# Editing a nanobody against a Gemella HTH protein

The target is an HTH cro/C1-type domain-containing protein from Gemella.

Target sequence: MAPRNKHAKLQKRITDVCKANINFAILMGMSNVTLVKKLKDDGIWTTEEINKACKILQIPISEIPSYFF

Starting nanobody, numbered sequentially along the chain: QVQLQESGGGLVQAGGSLRLSCAASGRTSRVNVMGWFRQAPGKEREFVAAILVFTDRTKYVDSVKGRFTISRDNSKNTVYLEMNSLKPEDTAVYYCGASRSVELDKTDTSDYAYWGQGTQVTVSS

Structure prediction before any mutation:
């Protein structure tokens, strides 16, 4: 079985809430290029970025592992 | 450095409708939440509704749920408040506010950095 993108759930949530990556990137205060890099399988998220993303996307703290790890 | 301009206020009979607009200009890249507040004579400015830009996420005070709808035209940096089934207690000056926060739970005036001049809404019985 081919491995799945570990950020697939996060990508779907971004699309559902913000409609496009660029909209979410603007709300995060980052470039779209930076966001695309973070959404790759080896993407790295700081604690501050995760907290802000969860506020924008309405992700409960208990679900952080399933969206970001 | 953000300027907000409200429009659309007026006099309307109870049961009627109005649509308020708030256009944002200036350095709008840091405007993440836009909201509506209102101030009746002798009262403090109170929260009505807010929207997180680029999303469908909204918040309303309970007294306007089902009657008022906040929306945004992302291409124009403009927020609307569609007010239906208006009641005399909705009479107030309506203010548009903007916040750099991404949190819709921020319903205090102190959470909003920018304000418009206000537009009068008067609902006659």
């Amino acid at each position: 079985m081919a491995p799945r993108n570990k950020h697939a759930k996060l990508q779907k949530r971004i699309t559902d809430v913000c409609k496009a990556n660029i909209n979410f990137a603007i709300l995060m205060g980052m470039s779209n290029v930076t966001l695309v890099k973070k959404l790759k399988d080896d993407g790295i998220w700081t604690t501050e970025e995760i907290n802000k993303a969860c506020k924008i996307l309405q992700i409960p703290i208990s679900e952080i592992p399933s969206y970001f790890f | 450095q953000v300027q907000l301009q409200e429009s659309g206020g007026g006099l309307v009979q109870a049961g009627g409708s109005l649509r308020l607009s708030c256009a944002a200009s200036g350095r709008t890249s840091r405007v993440n939440v836009m909201g509506w507040f209102r101030q009746a004579p002798g009262k403090e400015r109170e929260f009505v509704a807010a929207i997180l830009v680029f999303t469908d996420r909204t918040k309303y005070v309970d007294s306007v749920k089902g009657r008022f709808t906040i929306s945004r035209d992302n291409s124009k940096n403009t927020v609307y408040l569609e007010m239906n089934s208006l009641k005399p207690e909705d009479t107030a000056v309506y203010y548009c506010g903007a916040s750099r926060s991404v949190e819709l739970d921020k319903t205090d005036t102190s959470d909003y950095a920018y304000w418009g001049q206000g537009t009068q809404v008067t609902v006659s019985s």

All structures and binding outcomes here are computed predictions, and none has been measured in an experiment.

## Mutant 1: T55D

The edit T55D, in the binder's CDR2 loop, makes the modelled interaction much weaker than that of the starting design. T55 rests against the target's V17 and C18, while the mutant cannot be placed reliably on the target. Aspartate removes threonine's methyl group and brings a charge beside two nonpolar side chains, where shedding its water is probably costly. The starting sequence remains the working design.

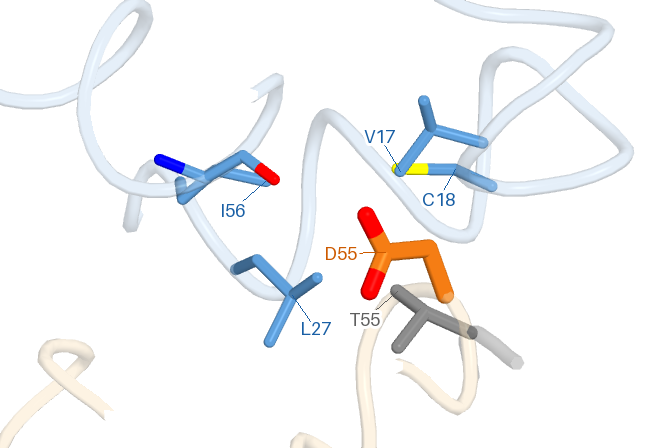
T55D laid onto the earlier design's pose, with the old side chain in gray, the new one in orange and target residues V17, C18, L27 and I56 in blue. Here and below, any dashes link polar atoms that lie close in one sampled model; a bond that most other predictions lack is treated as absent in the text.

## Mutant 2: L52S

With L52S, also in CDR2, the binder comes out far behind in the prediction. Leucine touches L27 and I56, hydrophobic residues on the target's helices. With serine, no dependable binding arrangement emerges. A small polar side chain is likely a poor cover for this patch, and L52 stays.

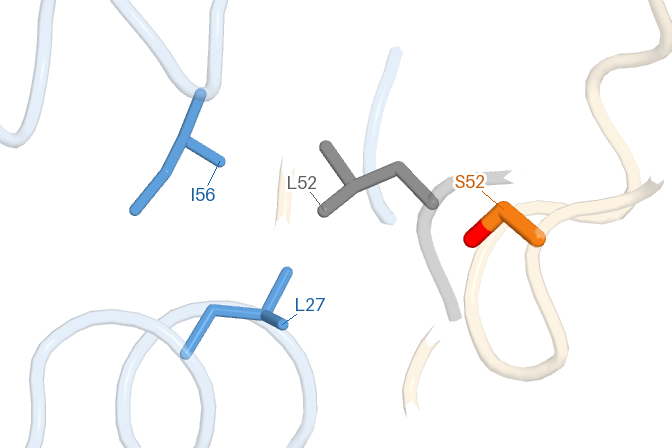
L52S beside target residues L27 and I56.

## Mutant 3: D56Y

The CDR2 edit D56Y greatly weakens the modelled interaction and is dropped. D56 forms a salt bridge with K19 in a loop of the target. Tyrosine is neutral and much larger, and with it the binder's position becomes uncertain. Losing the charge pair is a plausible cause, although the added bulk may also matter.

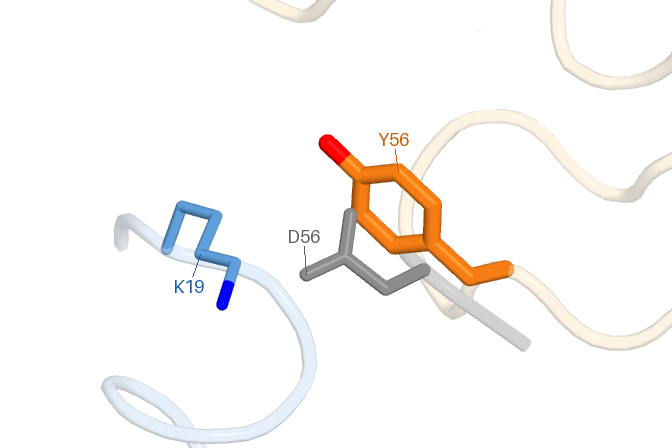
D56Y with the target's K19.

## Mutant 4: D56P and V102A

Combining D56P in CDR2 with V102A in CDR3 puts the mutant far behind the working design in the prediction. Before the edits, D56 pairs with the target's K19, and V102 lies against its K52 and I56. Afterwards, the complex is poorly defined. Proline removes the charge and restricts the backbone, while alanine offers less nonpolar surface. Either could be responsible, and neither is kept.

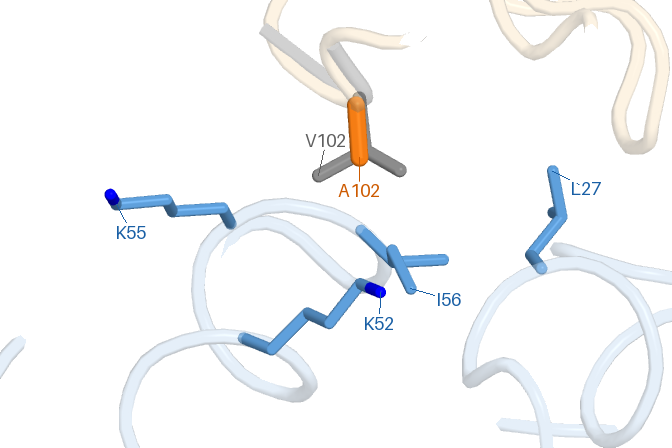
V102A laid onto the earlier design's pose, among target residues L27, K52, K55 and I56.

## Mutant 5: L52F

When CDR2 takes the edit L52F, the modelled interaction gets much weaker. Leucine's contacts with the target's L27 and I56 give way to an unreliable pose. Phenylalanine is hydrophobic too, so this result, together with L52S, suggests that the site depends on size and shape as well as nonpolar character. The working design keeps leucine.

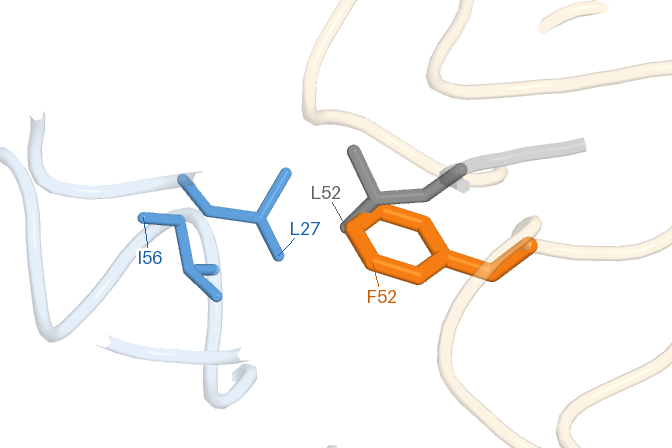
L52F next to the target's L27 and I56.

## Mutant 6: N32F

The CDR1 edit N32F comes out ahead in the prediction. Asparagine touches the target's L27, whereas phenylalanine reaches both I26 and L27. The neighbors adjust as well: the binder's F54 and V102 now meet target L27, and its L52 no longer does.

Replacing a polar amide with an aromatic ring probably gives this hydrophobic stretch of helix a more suitable partner. N32F enters the working design.

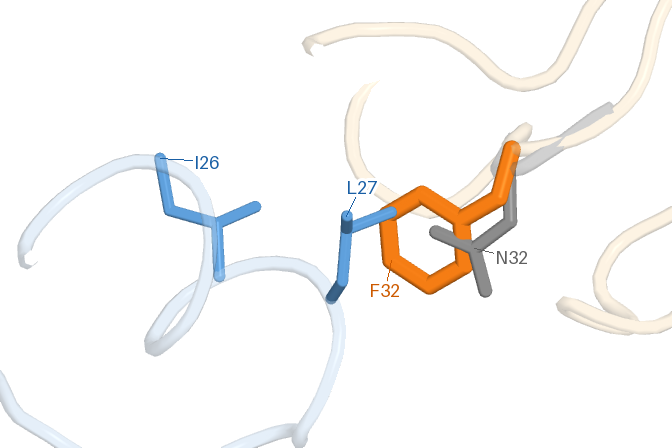
N32F with target residues I26 and L27.

## Mutant 7: L52F and R57I

Two CDR2 edits, L52F and R57I, leave the modelled interaction far weaker than in the new working design. There, L52 contacts the target's I56. The binder's R57 lies along target V17 and Q58, and hydrogen bonds to Q58 and to the backbone of K55 and I56.

The mutant has no trustworthy placement. An isoleucine side chain cannot make those hydrogen bonds, but L52F was already damaging alone, so the share due to R57I is unknown. Both edits are discarded.

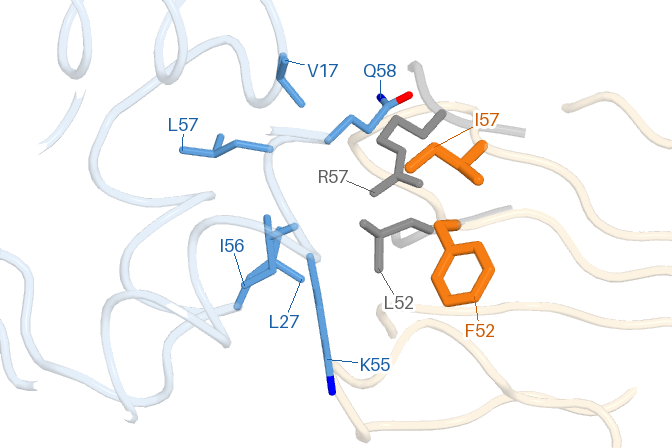
R57I and L52F with target residues V17, L27, K55, I56, L57 and Q58.

## Mutant 8: F54L and V102L

This mutant carries F54L in CDR2 and V102L in CDR3, and it falls far behind in the prediction. F54 covers the target's N23, I26 and L27, while V102 sits against its L27, K52 and I56. With leucine at both positions, the prediction does not settle on a bound arrangement. Both sites stay hydrophobic, which points to shape: the loss of a flat ring, the longer side chain at 102, or both. Neither edit is carried forward.

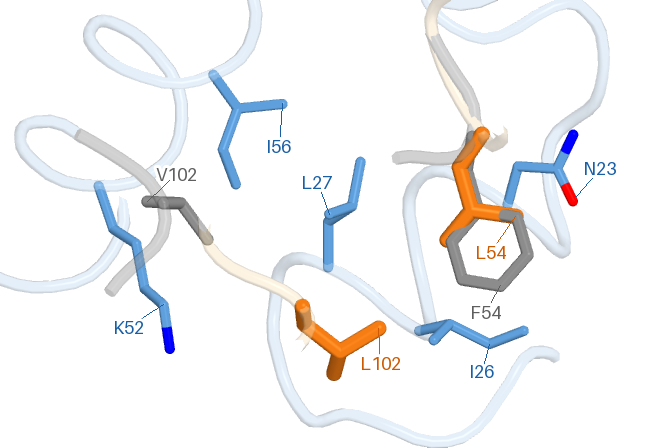
F54L and V102L near target residues N23, I26, L27, K52 and I56.

## Mutant 9: V33I and R57Y

With V33I in CDR1 and R57Y in CDR2, the modelled interaction gets stronger. Binder position 33 has no consistent contact with the target as either valine or isoleucine. At 57, tyrosine keeps arginine's packing against target V17 and Q58 and adds L57. The hydrogen bonds to Q58 and the backbone of K55 and I56 are replaced by bonds to the target's R13 and the backbone of L57. Nearby, the binder's T55 loses touch with target C18.

Tyrosine offers a ring for packing and a hydroxyl that can both donate and accept hydrogen bonds, and it removes a positive charge near target R13. That makes R57Y the more obvious explanation, but an indirect effect of V33I cannot be excluded. Both join N32F in the working design.

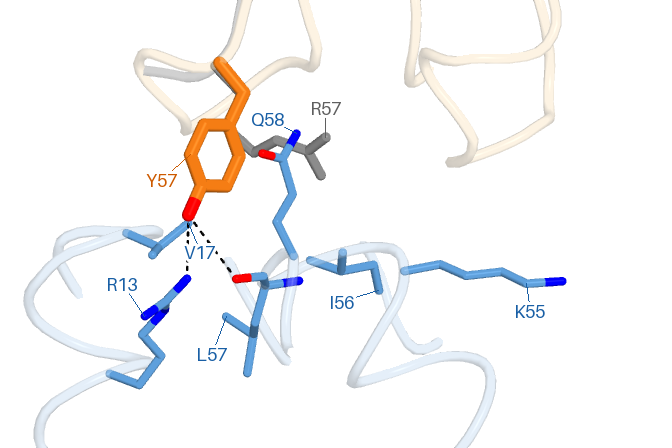
R57Y among target residues R13, V17, K55, I56, L57 and Q58.

## Mutant 10: T55G

The CDR2 edit T55G comes out far behind in the prediction. T55 still leans on the target's V17 in the working design, and with glycine the binder's placement is in doubt. Glycine removes the side chain and makes the loop more flexible. Taken with T55D, this suggests that the position needs a small, uncharged side chain with some nonpolar surface. Threonine is retained.

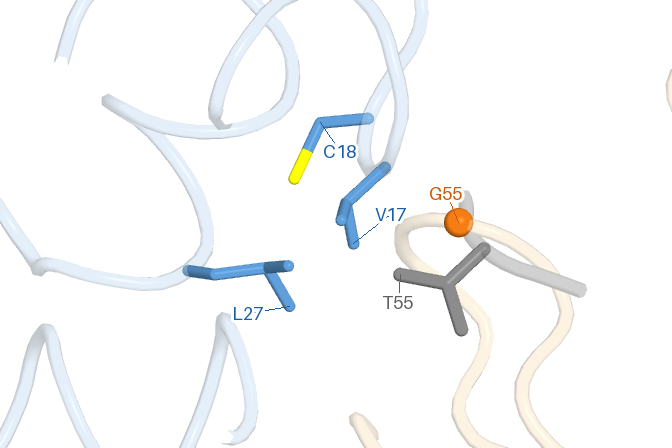
T55G laid onto the earlier design's pose, with target residues V17, C18 and L27.

## Mutant 11: Y57R and V102L

Pairing the CDR2 reversion Y57R with V102L in CDR3 makes the modelled interaction much weaker. Arginine recovers its earlier hydrogen bonds but gives up tyrosine's links to the target's R13 and L57. L102 touches target K52 and I56 but misses L27. Elsewhere, the binder's F32 loses target I26, while its D56 gains packing against target K19 and a backbone-to-backbone hydrogen bond with V17.

The new contacts evidently do not compensate. The result fits a preference for Y57, but V102L also appears in mutant 8, and the two effects cannot be separated. The working design is unchanged.

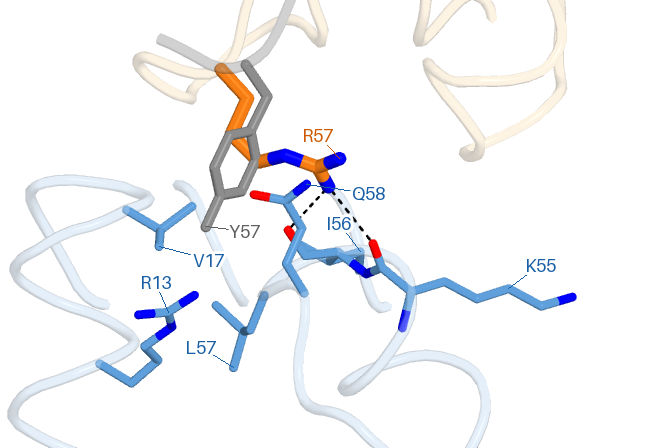
Y57R with target residues R13, V17, K55, I56, L57 and Q58.

## Mutant 12: L52I and T55D

The prediction places the CDR2 pair L52I and T55D far behind the working design, so neither is adopted. L52 normally meets the target's I56 and T55 its V17, but this mutant's pose is too uncertain to assign contacts. T55D alone had a similar effect on the starting design and may be enough to explain the result. We therefore learn little about isoleucine at 52.

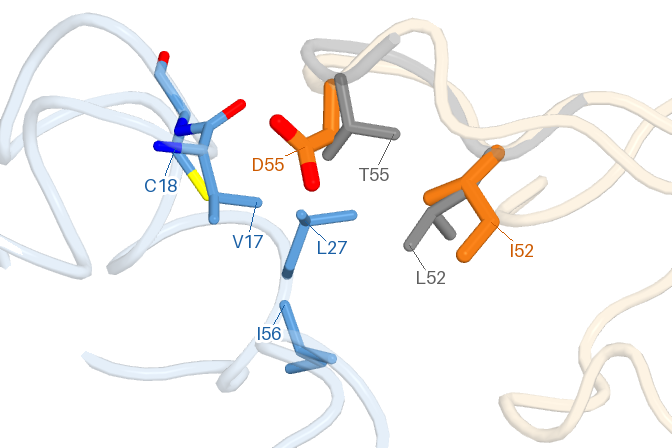
T55D and L52I laid onto the earlier design's pose, beside target residues V17, C18, L27 and I56.

## Mutant 13: F54Y

After the single CDR2 edit F54Y, the modelled interaction gets weaker. Tyrosine contacts the same target residues as phenylalanine, N23, I26 and L27, but the binder's V102 loses contact with L27. The added hydroxyl finds no hydrogen bond on the target and may disturb the packing around this largely nonpolar patch. F54 stays.

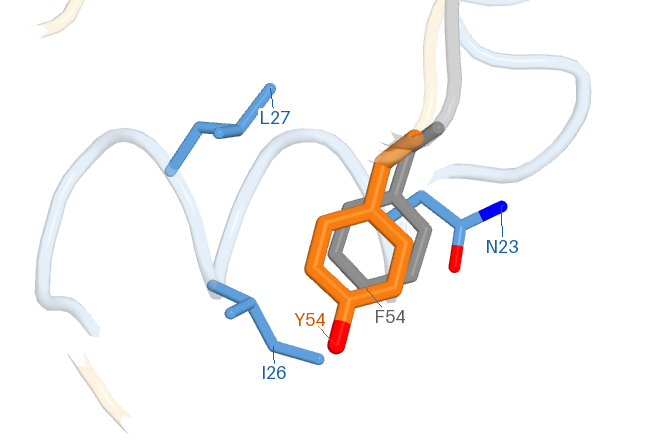
F54Y against target residues N23, I26 and L27.

## Mutant 14: F32V and L52V

F32V in CDR1 and L52V in CDR2 together weaken the modelled interaction sharply. F32 spans the target's I26 and L27, and L52 reaches its I56. With the valines, no convincing complex is predicted. These shorter side chains may fall short of the hydrophobic surface, though the loss cannot be assigned to either one. Both edits are set aside.

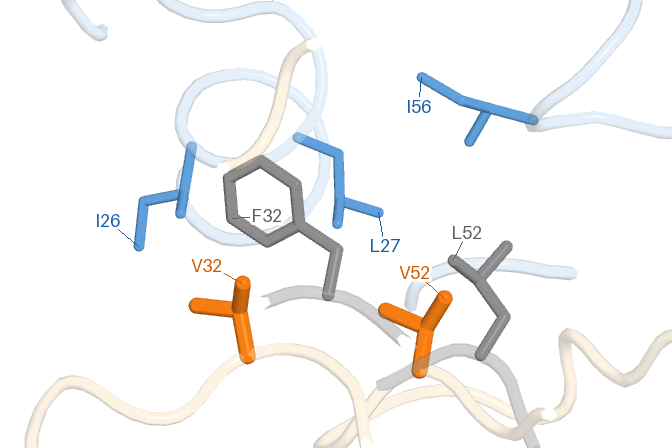
F32V and L52V with target residues I26, L27 and I56.

## Mutant 15: E103D

With E103D in CDR3, the binder comes out ahead in the prediction. Glutamate and aspartate both lie against the target's K55 and form a salt bridge with it, so the contacts do not explain the gain. One possibility is that the shorter side chain gives up less freedom on pairing with lysine. E103D is added to the working design.

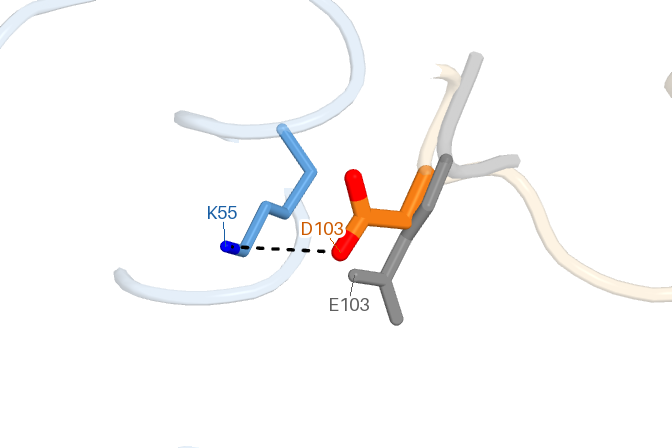
E103D beside the target's K55.

## Mutant 16: F54Y and V102M

The combination of F54Y in CDR2 and V102M in CDR3 gives a much weaker modelled interaction. In the working design, F54 meets the target's N23, I26 and L27, and V102 meets its L27, K52 and I56. The mutant cannot be positioned with any certainty. F54Y alone cost less in mutant 13, which suggests that the long, flexible methionine adds to the damage, although V102M is never tested alone. Neither edit is kept.

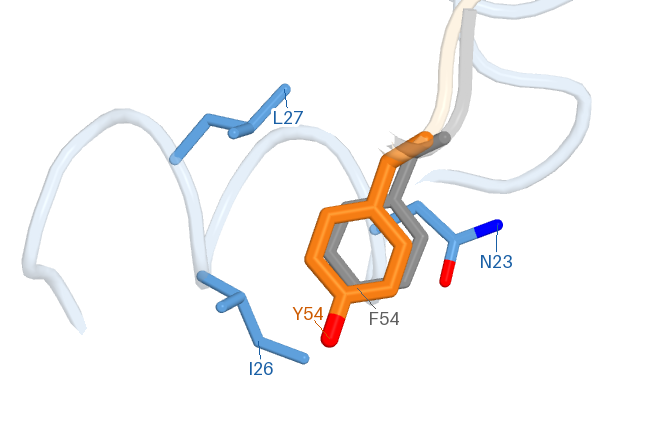
F54Y with the target's N23, I26 and L27.

## The final design

The best design is mutant 15, which carries N32F, V33I, R57Y and E103D. It comes out far ahead of the starting nanobody in the prediction, and its interface is modelled with confidence.

Final sequence: QVQLQESGGGLVQAGGSLRLSCAASGRTSRVFIMGWFRQAPGKEREFVAAILVFTDYTKYVDSVKGRFTISRDNSKNTVYLEMNSLKPEDTAVYYCGASRSVDLDKTDTSDYAYWGQGTQVTVSS

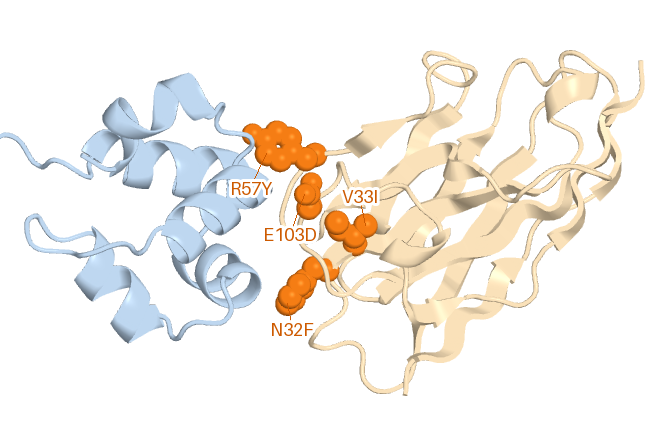
The whole final complex, with the target in pale blue, the binder in pale orange and the side chains that differ from the start as orange spheres.

## What this target wants from a binder

The predictions favor closely fitted hydrophobic side chains over the target's I26, L27 and I56. The binder supplies phenylalanines at 32 and 54, leucine at 52 and valine at 102, though the evidence for valine comes only from paired edits.

Around this patch, they favor threonine at 55 against target V17, and tyrosine at 57, introduced together with I33, hydrogen bonding to target R13 and the L57 backbone. Aspartates at binder positions 56 and 103 pair with the target's K19 and K55, respectively.

The predictions argue against serine or phenylalanine at 52, an added hydroxyl at 54, aspartate or glycine at 55, and giving up the acidic side chain at 56. Even swaps between hydrophobic residues can greatly weaken the modelled interaction, so size and shape deserve as much attention as polarity.